# Mutations in a minibinder designed against a Lactococcus lactis acyltransferase

The target is an acyltransferase from Lactococcus lactis.

Target sequence: MGEDNLWSTGIVIRASDGHQIFDNKSGRLKNKSRPIVIGNHVWVGANATILKGSVIANDSIVGNSAVVAKEFQESNVAIAGNPGKVVGQDISWLRVLII

Starting binder sequence: SPIRIEPDGFDLSFQIGPLDVRLIFRLINERGDREIIVRVVNLRTGEVLEQRSIARRDQPGPRRHEHVIRFSDGTRLTVTVTLDGDDLEIRINH

Computed backbone of the complex, before any changes:
């Protein structure tokens, strides 16, 4: 369900790489699609990109224009940059709008 | 429960102001039909403002489905779903 998530504008989600990559030694497909998992109470900043195999745990923030491309299993983190990295830990955010 | 976005389907929920928007995409079945359901709920009133089924057309090359929802407060939500084989892209603009 992804309950209580707040998504800004310009968000792009890509569940695959678009084209196949093969291991020349084995002949096996190397870049199969992997699920994206987004927890509850996640704030996704403007123009962020979320790529295959990404995990964003509960109560976390994805910074503006971040590119999330791996598993961030720790809750309550801020993720920023390209590639996305933890830039804050033990954080919280509130849905309450400033009037 | 978490959002899971898989090549064969997703259930994606998010909020914009007082609105809860849910996108449900399913790769359906032995015929290859695909269904995208857009549901928009006003969280302040509980009113379902829109619920539509959008099916993927079976055409060569990339397929794009753009859905624009306009709200009474002037807010405009654009959801673009692009499918090319296993390449799923979802763009959310408001």
């Amino acid at each position: 369900m992804g309950e209580d998530n707040l998504w800004s504008t310009g968000i792009v989600i890509r569940a695959s790489d678009g084209h196949q990559i093969f291991d020349n030694k084995s002949g096996r497909l190397k870049n199969k699609s992997r699920p994206i998992v987004i927890g509850n109470h996640v704030w996704v900043g403007a123009n962020a990109t979320i790529l295959k195999g990404s995990v964003i745990a509960n109560d976390s923030i994805v910074g503006n224009s971040a590119v999330v491309a791996k598993e961030f299993q720790e809750s309550n983190v801020a993720i920023a940059g390209n590639p996305g990295k933890v830039v804050g830990q033990d954080i919280s955010w509130l849905r309450v709008l400033i009037i | 429960s978490p959002i899971r976005i898989e090549p064969d389907g997703f259930d994606l929920s998010f909020q914009i102001g007082p609105l809860d928007v849910r996108l449900i995409f399913r790769l359906i079945n032995e015929r290859g039909d695909r269904e995208i359901i857009v549901r928009v709920v006003n969280l302040r009133t509980g009113e379902v403002l829109e619920q539509r089924s959008i099916a993927r057309r079976d055409q060569p090359g990339p397929r794009r489905h753009e859905h624009v929802i306009r709200f009474s407060d002037g807010t405009r939500l654009t959801v673009t779903v692009t499918l090319d084989g296993d390449d799923l892209e979802i763009r959310i603009n408001h």

All structures and changes in binding described here are computed, not measured.

## 1. Ser1Thr+Ile90Leu

Once Ser1Thr+Ile90Leu is introduced into the starting binder, the predicted interaction with the target is undermined. In the template (the best design so far), Ser1 hydrogen-bonds to the backbone of target Met1 and Gly2, and Ile90 pairs its backbone with target Ile13. The variant cannot be placed reliably, so its contacts are unknown. Leucine lacks the β-branching that suits a strand, a possible cost, but the two mutations cannot be separated. The template is kept.

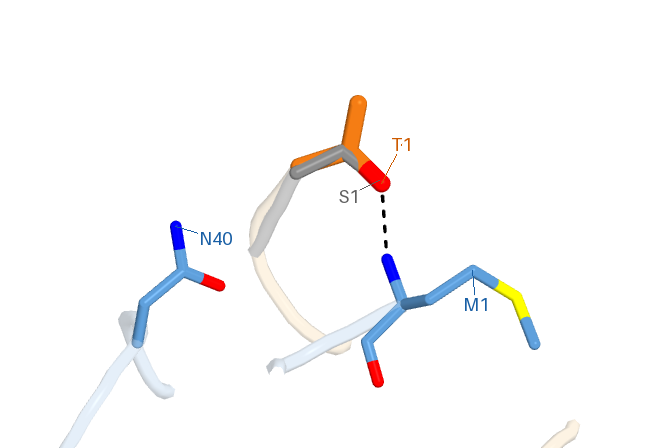
Ser1Thr near target Met1 and Asn40, with the old side chain in gray, the new one in orange and target residues in blue. Only one of the repeated predictions is pictured each time, with dashes for its possible hydrogen bonds; only those that persist from model to model count as bonds in the text.

## 2. Phe14Val+Gln15Tyr

For Phe14Val+Gln15Tyr, the predicted outcome is a loss of affinity. On the template's second strand, Phe14 rests against target Trp7, while Gln15 pairs with the backbone of target Asn5 and hydrogen-bonds to target Arg95. No reliable complex emerges. Valine may cover the tryptophan too sparsely, or tyrosine may fit poorly beside the arginine. Neither mutation is retained.

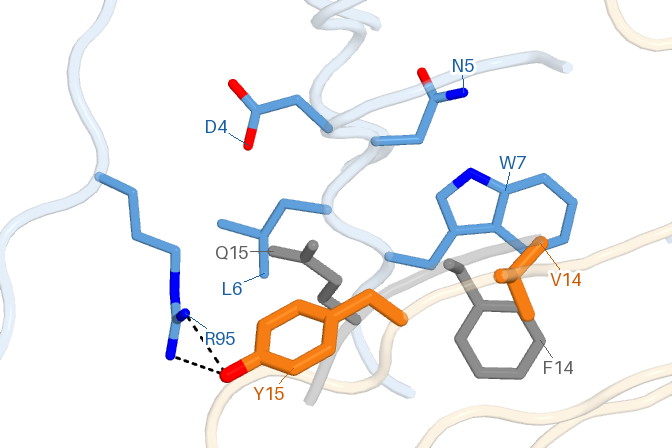
Phe14Val and Gln15Tyr with target Asn5, Leu6, Trp7 and Arg95.

## 3. Ser13Lys+Ile90Glu

Consider Ser13Lys+Ile90Glu: relative to the template, predicted affinity is lowered. Binder Ser13 originally hydrogen-bonds to the backbone of target Met1, but the variant's binding mode is uncertain. Glutamate at binder position 90 would bring a charge beside hydrophobic target Ile13, a plausible though unisolated cause. The template stands.

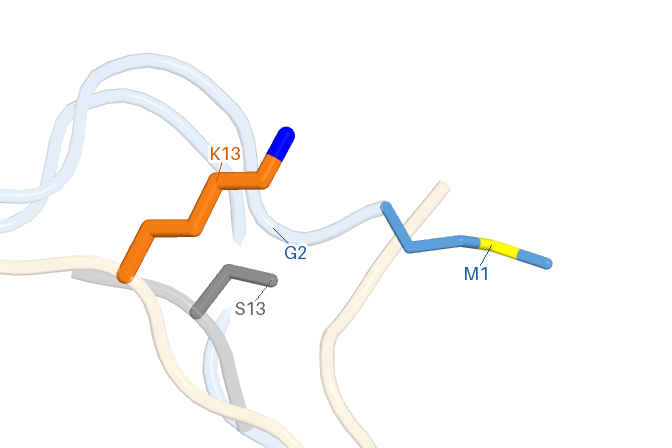
Ser13Lys beside target Met1 and Gly2.

## 4. Gln15Asp+Arg22Trp

The Gln15Asp+Arg22Trp pair is predicted to reduce affinity and is discarded. It replaces the binder's glutamine at target Arg95 and an arginine on the third strand that lies against target Met1. Aspartate could in principle attract Arg95, and tryptophan could cover the methionine, but the model finds no dependable arrangement to support either idea.

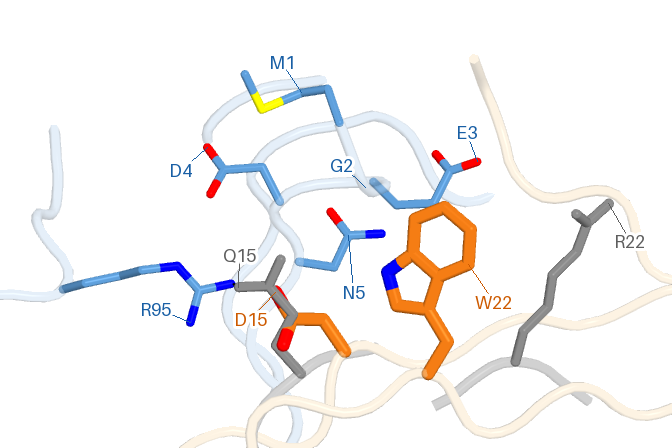
Gln15Asp and Arg22Trp with target Met1, Asn5 and Arg95.

## 5. Ile5Tyr+Ser13Ile

With Ile5Tyr+Ser13Ile, the modelled interaction is severely undermined. Ile5, on the template's first strand, nestles against target Ile13 and Ile36 and pairs with the backbone of the latter. The variant has no trustworthy placement. Tyrosine may be too bulky for this aliphatic patch, although isoleucine at binder position 13 could also contribute. The template is unchanged.

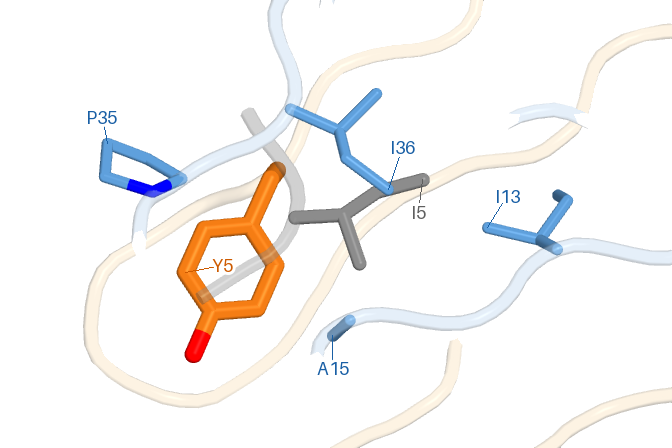
Ile5Tyr laid onto the template's pose, with target Ile13, Ala15, Pro35 and Ile36.

## 6. Asp20Leu+Ile69Leu

For Asp20Leu+Ile69Leu, the prediction is a large gain of affinity. Neither position, on the binder's third and sixth strands, touches the target consistently before or after mutation. Elsewhere, binder Gln15 gains packing against target Leu6 and a backbone bond with Trp7, and binder Ile3 reaches target Met1. Binder Asp87 loses its salt bridge to target Arg14, and binder Asn93 and His94 lose hydrogen bonds to target Gly10 and Trp7, respectively. The benefit is presumably indirect, perhaps through the binder's fold, and cannot be assigned to either leucine. This variant becomes the template.

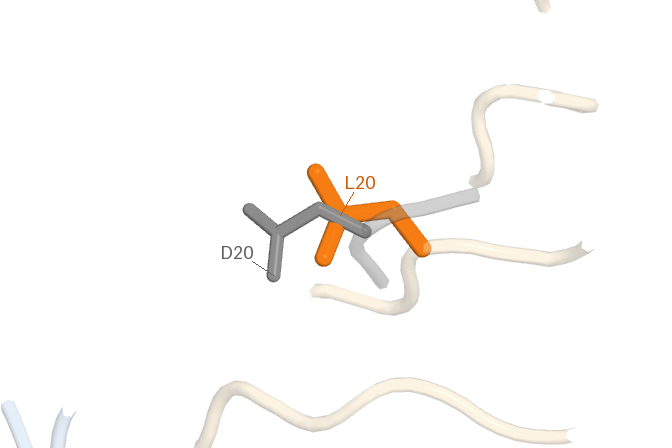
Asp20Leu, with no target residue close enough to be drawn.

## 7. Ser13Arg+Phe25Ser

Consider Ser13Arg+Phe25Ser, for which predicted affinity is neither appreciably raised nor lowered. In this template, binder Ser13 only grazes target Met1, Gly2 and Asn5, and arginine does the same. Binder position 25 has no persistent target contact with either side chain. Binder Ile3 loses its packing on target Met1, and binder Arg91 no longer sits close to the like charge of target Arg14, changes that may offset each other. The template is kept.

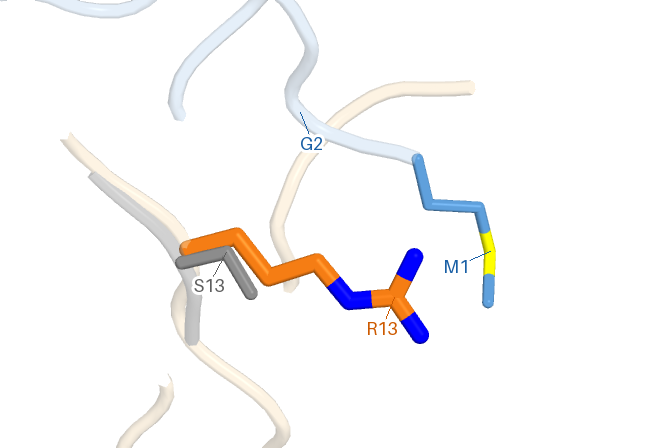
Ser13Arg near target Met1 and Gly2.

## 8. Ile3Leu+Phe14Asn

The Ile3Leu+Phe14Asn pair is predicted to reduce affinity sharply. Template Ile3 contacts target Met1 and Gly2 and pairs with the backbone of Ile38, while template Phe14 lies against target Asn5 and Trp7. The variant cannot be docked with confidence. As in variant 2, losing the aromatic ring beside Trp7 is a likely liability, though leucine may share the responsibility. Both mutations are dropped.

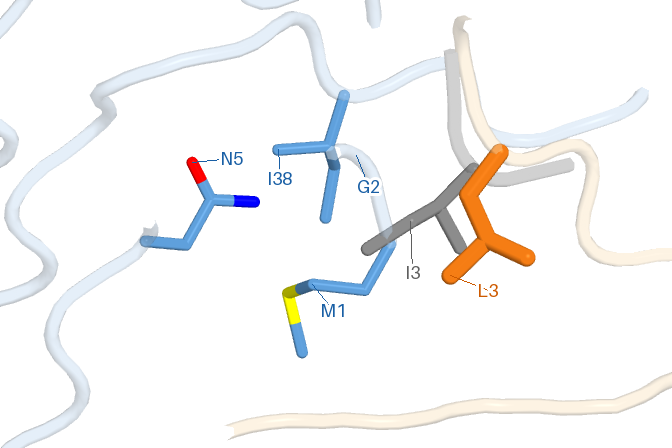
Ile3Leu among target Met1, Gly2, Asn5 and Ile38.

## 9. Ser13Arg+Glu30His

Once Ser13Arg+Glu30His is made, the predicted interaction is essentially preserved. Binder Arg13 merely brushes target Asn5, and loop position 30 forms no lasting target contact as glutamate or histidine. Binder Ser1 and Ile3 lose contacts with the target's first two residues at no evident cost. Together with variant 7, this suggests that binder position 13 accommodates a long, charged side chain. The template stays.

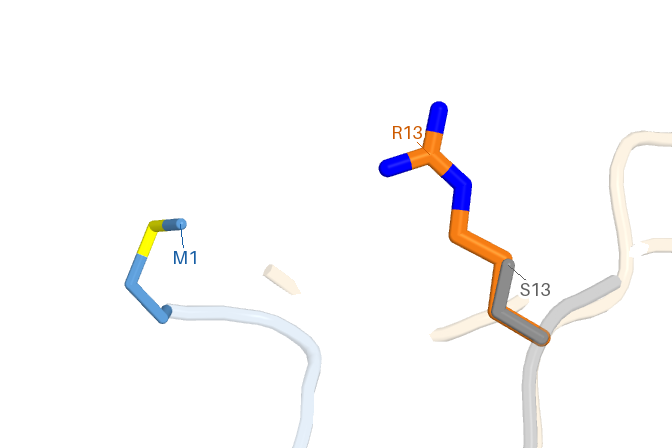
Ser13Arg near target Met1.

## 10. Pro7Lys+Ile90Asp

For Pro7Lys+Ile90Asp, the predicted outcome is a large loss of affinity. The template's loop residue Pro7 has no stable target contact, whereas its Ile90 both pairs with and packs against target Ile13. No reliable complex is obtained. Aspartate is charged and a poor strand former, so it is the likelier culprit, in keeping with the other variants at position 90. The pair is not retained.

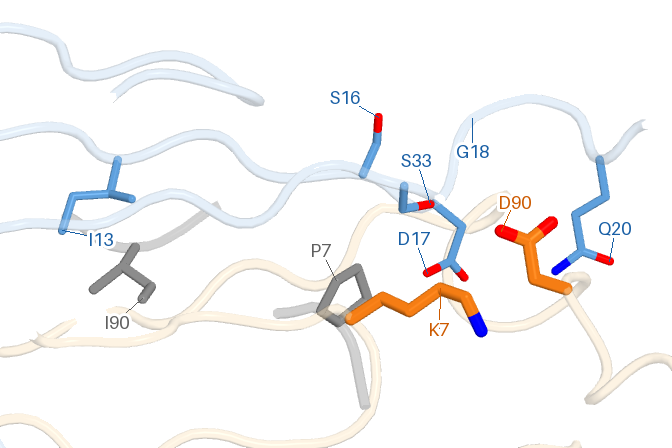
Pro7Lys and Ile90Asp laid onto the template's pose, with target Ile13, Ser16, Asp17 and Ser33.

## 11. Ile5Val+Leu12Lys

Consider Ile5Val+Leu12Lys: predicted affinity falls below that of the template, which is kept. Binder Val5 retains the backbone bond to target Ile36 and the packing on Ile13, but no longer packs against Ile36. Binder Lys12 lies against target Met1, giving up the contact that leucine makes with Trp7. Reduced hydrophobic coverage may explain the loss, which new contacts from binder Ile3 to target Asn5 and binder Arg4 to target Val37 do not offset.

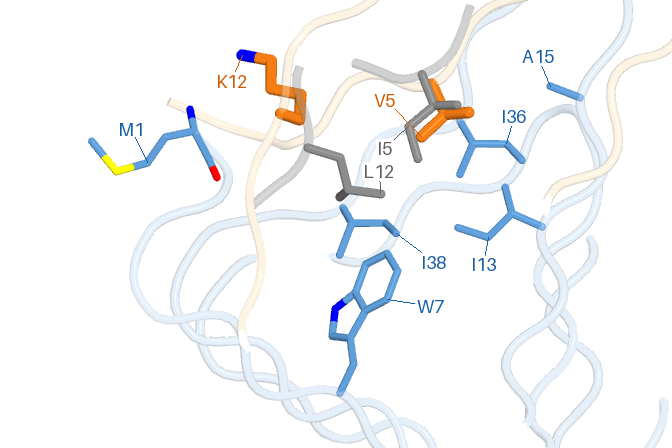
Ile5Val and Leu12Lys with target Met1, Trp7, Ile13 and Ile36.

## 12. Pro2Leu+Pro7Leu

The Pro2Leu+Pro7Leu pair is about neutral with respect to predicted affinity. Binder Leu2 keeps the proline's packing on target Val37 but loses its backbone bond to Met1. Binder Leu7 adds contacts with target Ala15, Ser16 and Asp17. This partly polar loop may offer a leucine little reward, or the two effects may cancel. The template is unchanged.

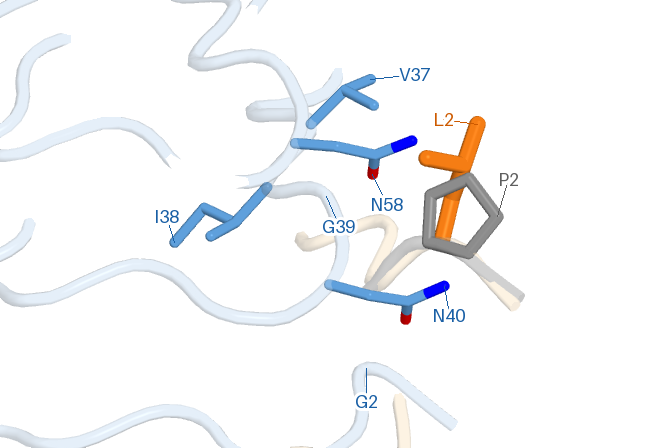
Pro2Leu near target Gly2, Val37, Ile38 and Gly39.

## 13. Ile3Ala+Leu12Tyr

With Ile3Ala+Leu12Tyr, the modelled interaction is weakened. Binder Ala3 keeps the backbone bond to target Ile38 but loses the packing on Met1 and Gly2, and binder Ile5 loses contact with target Ile13. Binder Tyr12 still lies against target Trp7 and adds hydrogen bonds to Asn5 and Trp7. These polar gains apparently fail to compensate for the first strand's lost packing. Neither mutation is carried forward.

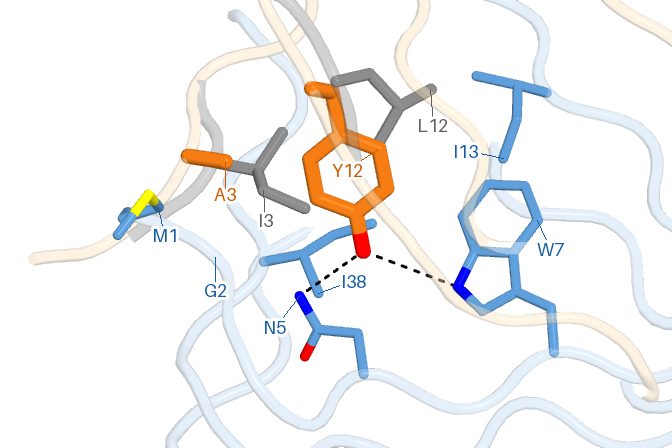
Ile3Ala and Leu12Tyr with target Met1, Gly2, Asn5, Trp7 and Ile38.

## 14. Leu88Phe+Ile92Val

For Leu88Phe+Ile92Val, the prediction is little change in affinity. On the binder's last strand, Phe88 reproduces the leucine's backbone bond and packing with target Ala15. Binder Val92 stops packing against target Ile11, but retains its contact with Trp7 and its backbone bonds to Gly10 and Ile11. These hydrophobic exchanges seem tolerable because the strand pairing survives. The template stands.

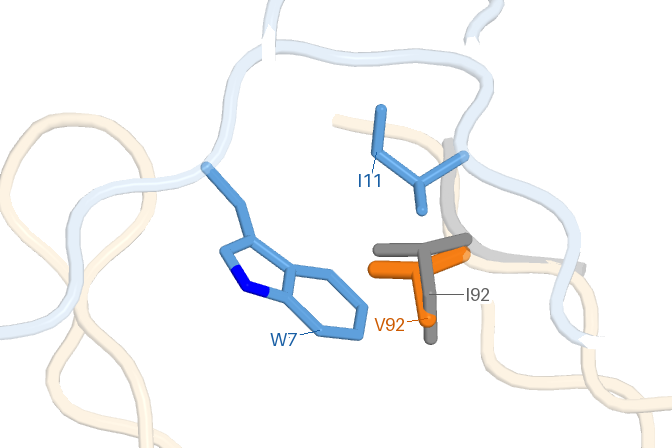
Ile92Val beside target Trp7 and Ile11.

## 15. Phe25Ser+Leu49Arg

Consider Phe25Ser+Leu49Arg: relative to the template, predicted affinity is raised. Neither position, on the binder's third and fifth strands, engages the target steadily in either design. Binder Ser13 gains a backbone bond with target Met1, while binder Ile5 loses its packing on target Ile36. These shifts do not clearly explain the gain. Phe25Ser also occurs in the neutral variant 7, which hints at a role for Leu49Arg without isolating it. This variant becomes the template.

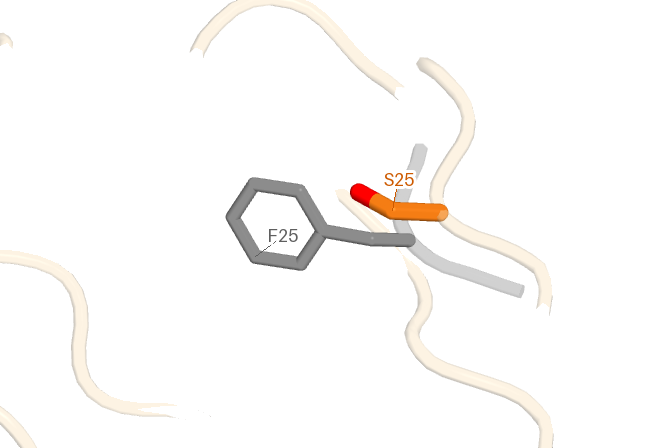
Phe25Ser, with no target residue near enough to be shown.

## 16. Ser1Glu+Leu43Met

The Ser1Glu+Leu43Met pair leaves predicted affinity about the same. Binder Glu1 keeps the serine's bond to target Gly2, which requires only backbone atoms, and loop position 43 remains without a steady target contact. Binder Pro7 and Asp86 gain contacts around target Ser16 and Asp17, while binder Asp87 loses its packing on Ser16. The template is kept.

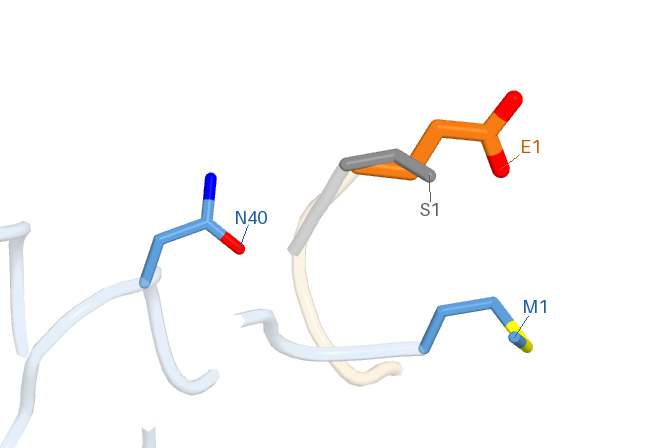
Ser1Glu near target Met1 and Asn40.

## 17. Glu6Pro+Glu89Leu

Once Glu6Pro+Glu89Leu is made, the predicted interaction is undermined. Template Glu6 rests on target Pro35, whereas proline makes only glancing contact with it and Ala15. Binder Leu89 still touches target Arg14, but loses the glutamate's salt bridge to it and the packing on Val12. Binder Asp87 forms a substitute bridge, while binder Pro2 and Pro7 lose their packing. Either the missing charge or a proline within the first strand could account for the decline. Both mutations are dropped.

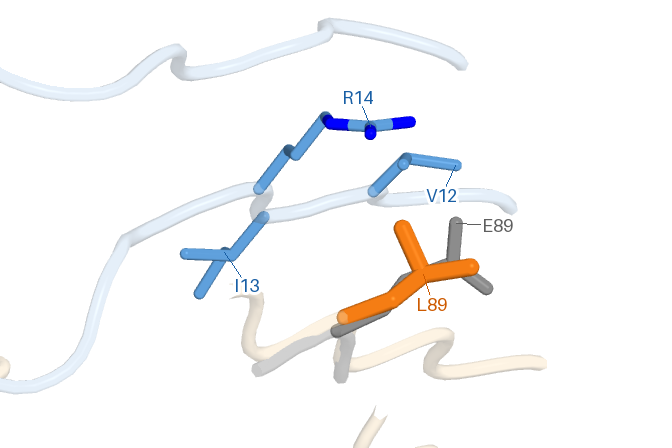
Glu89Leu with target Val12, Ile13 and Arg14.

## 18. Arg91Lys+His94Lys

For Arg91Lys+His94Lys, the predicted outcome is no appreciable change in affinity. Binder Lys91 lies against target Val12 as arginine does, presumably through its similar aliphatic stem. The terminal Lys94 keeps the histidine's backbone hydrogen bond to target Thr9. Small adjustments elsewhere, including a hydrogen bond from binder Glu6 to target Ser33, bring no net benefit. The template stays.

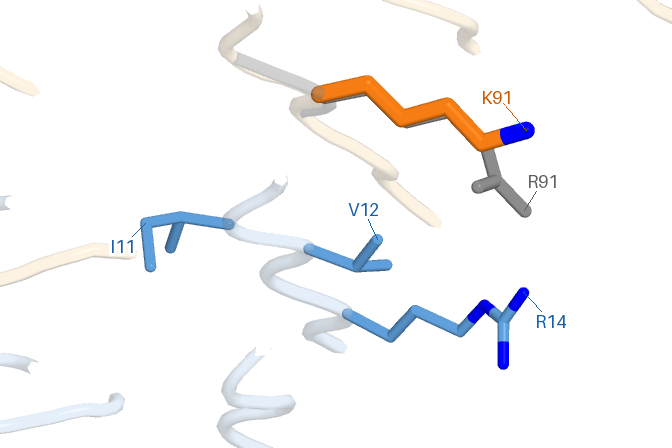
Arg91Lys with target Ile11, Val12 and Arg14.

## 19. Gln15Ser+Ile92Glu

Consider Gln15Ser+Ile92Glu: predicted affinity is greatly lowered. Binder Ser15 keeps the backbone bonds to target Asn5 and Trp7 and a hydrogen bond to Arg95, but loses the packing on Leu6. Binder Glu92 gives up the isoleucine's contact with target Trp7 and its backbone pairing with Gly10 and Ile11, engaging Thr9 instead. Binder Pro2, Ile3 and Ser13 also lose contacts. A charge at this hydrophobic site probably disrupts the strand pairing, although serine may contribute. The template is retained.

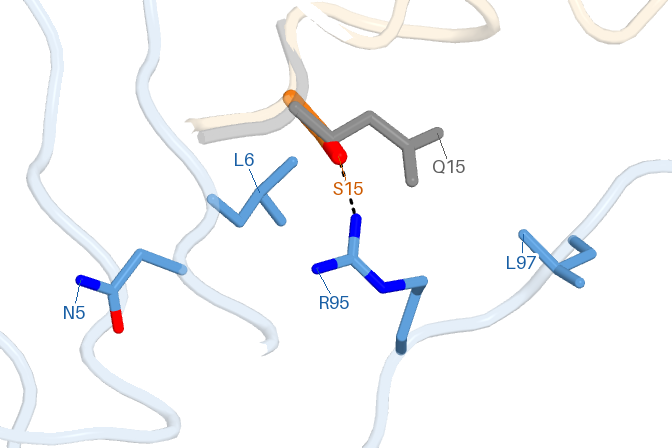
Gln15Ser with target Asn5, Leu6, Arg95 and Leu97.

## Final design and target preferences

The best design overall is variant 15, which carries Asp20Leu+Phe25Ser+Leu49Arg+Ile69Leu. Its interface is modelled with confidence, and its predicted binding is far stronger than that of the starting design.

Final binder sequence: SPIRIEPDGFDLSFQIGPLLVRLISRLINERGDREIIVRVVNLRTGEVREQRSIARRDQPGPRRHEHVLRFSDGTRLTVTVTLDGDDLEIRINH

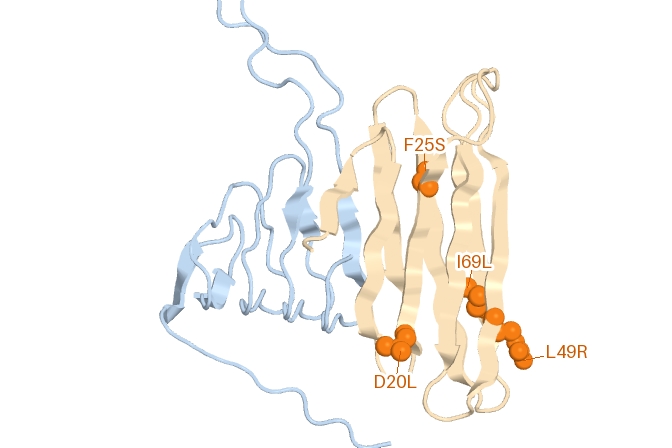
The final complex, with the target in pale blue, the binder in pale orange and side chains that differ from the start as orange spheres.

The predictions favor a binder that pairs backbone to backbone with three target segments. Binder Ile3 and Ile5 pair with target Ile38 and Ile36; binder Ser13 and Gln15 with target Met1, Asn5 and Trp7; and binder Leu88, Ile90 and Ile92 with the stretch from target Gly10 to Ala15.

Because mutations are tested in pairs, the side-chain preferences are inferences. The predictions favor isoleucine at binder positions 3, 5 and 90, and hydrophobic cover for target Trp7 from binder Leu12, Phe14 and isoleucine or valine at 92. They also favor glutamine at binder position 15, beside target Leu6 and Arg95, and glutamate at 89, opposite target Arg14. Binder positions 1, 2, 7, 13, 88, 91 and 94 each tolerate at least one alternative.

The predictions disfavor acidic residues at binder positions 90 and 92, smaller side chains at 3 and 14, a change of size at 5, and proline at 6. Both predicted gains come from positions with no steady target contact, so the favored approach is to preserve the paired strands and their hydrophobic contacts while varying the scaffold that supports them.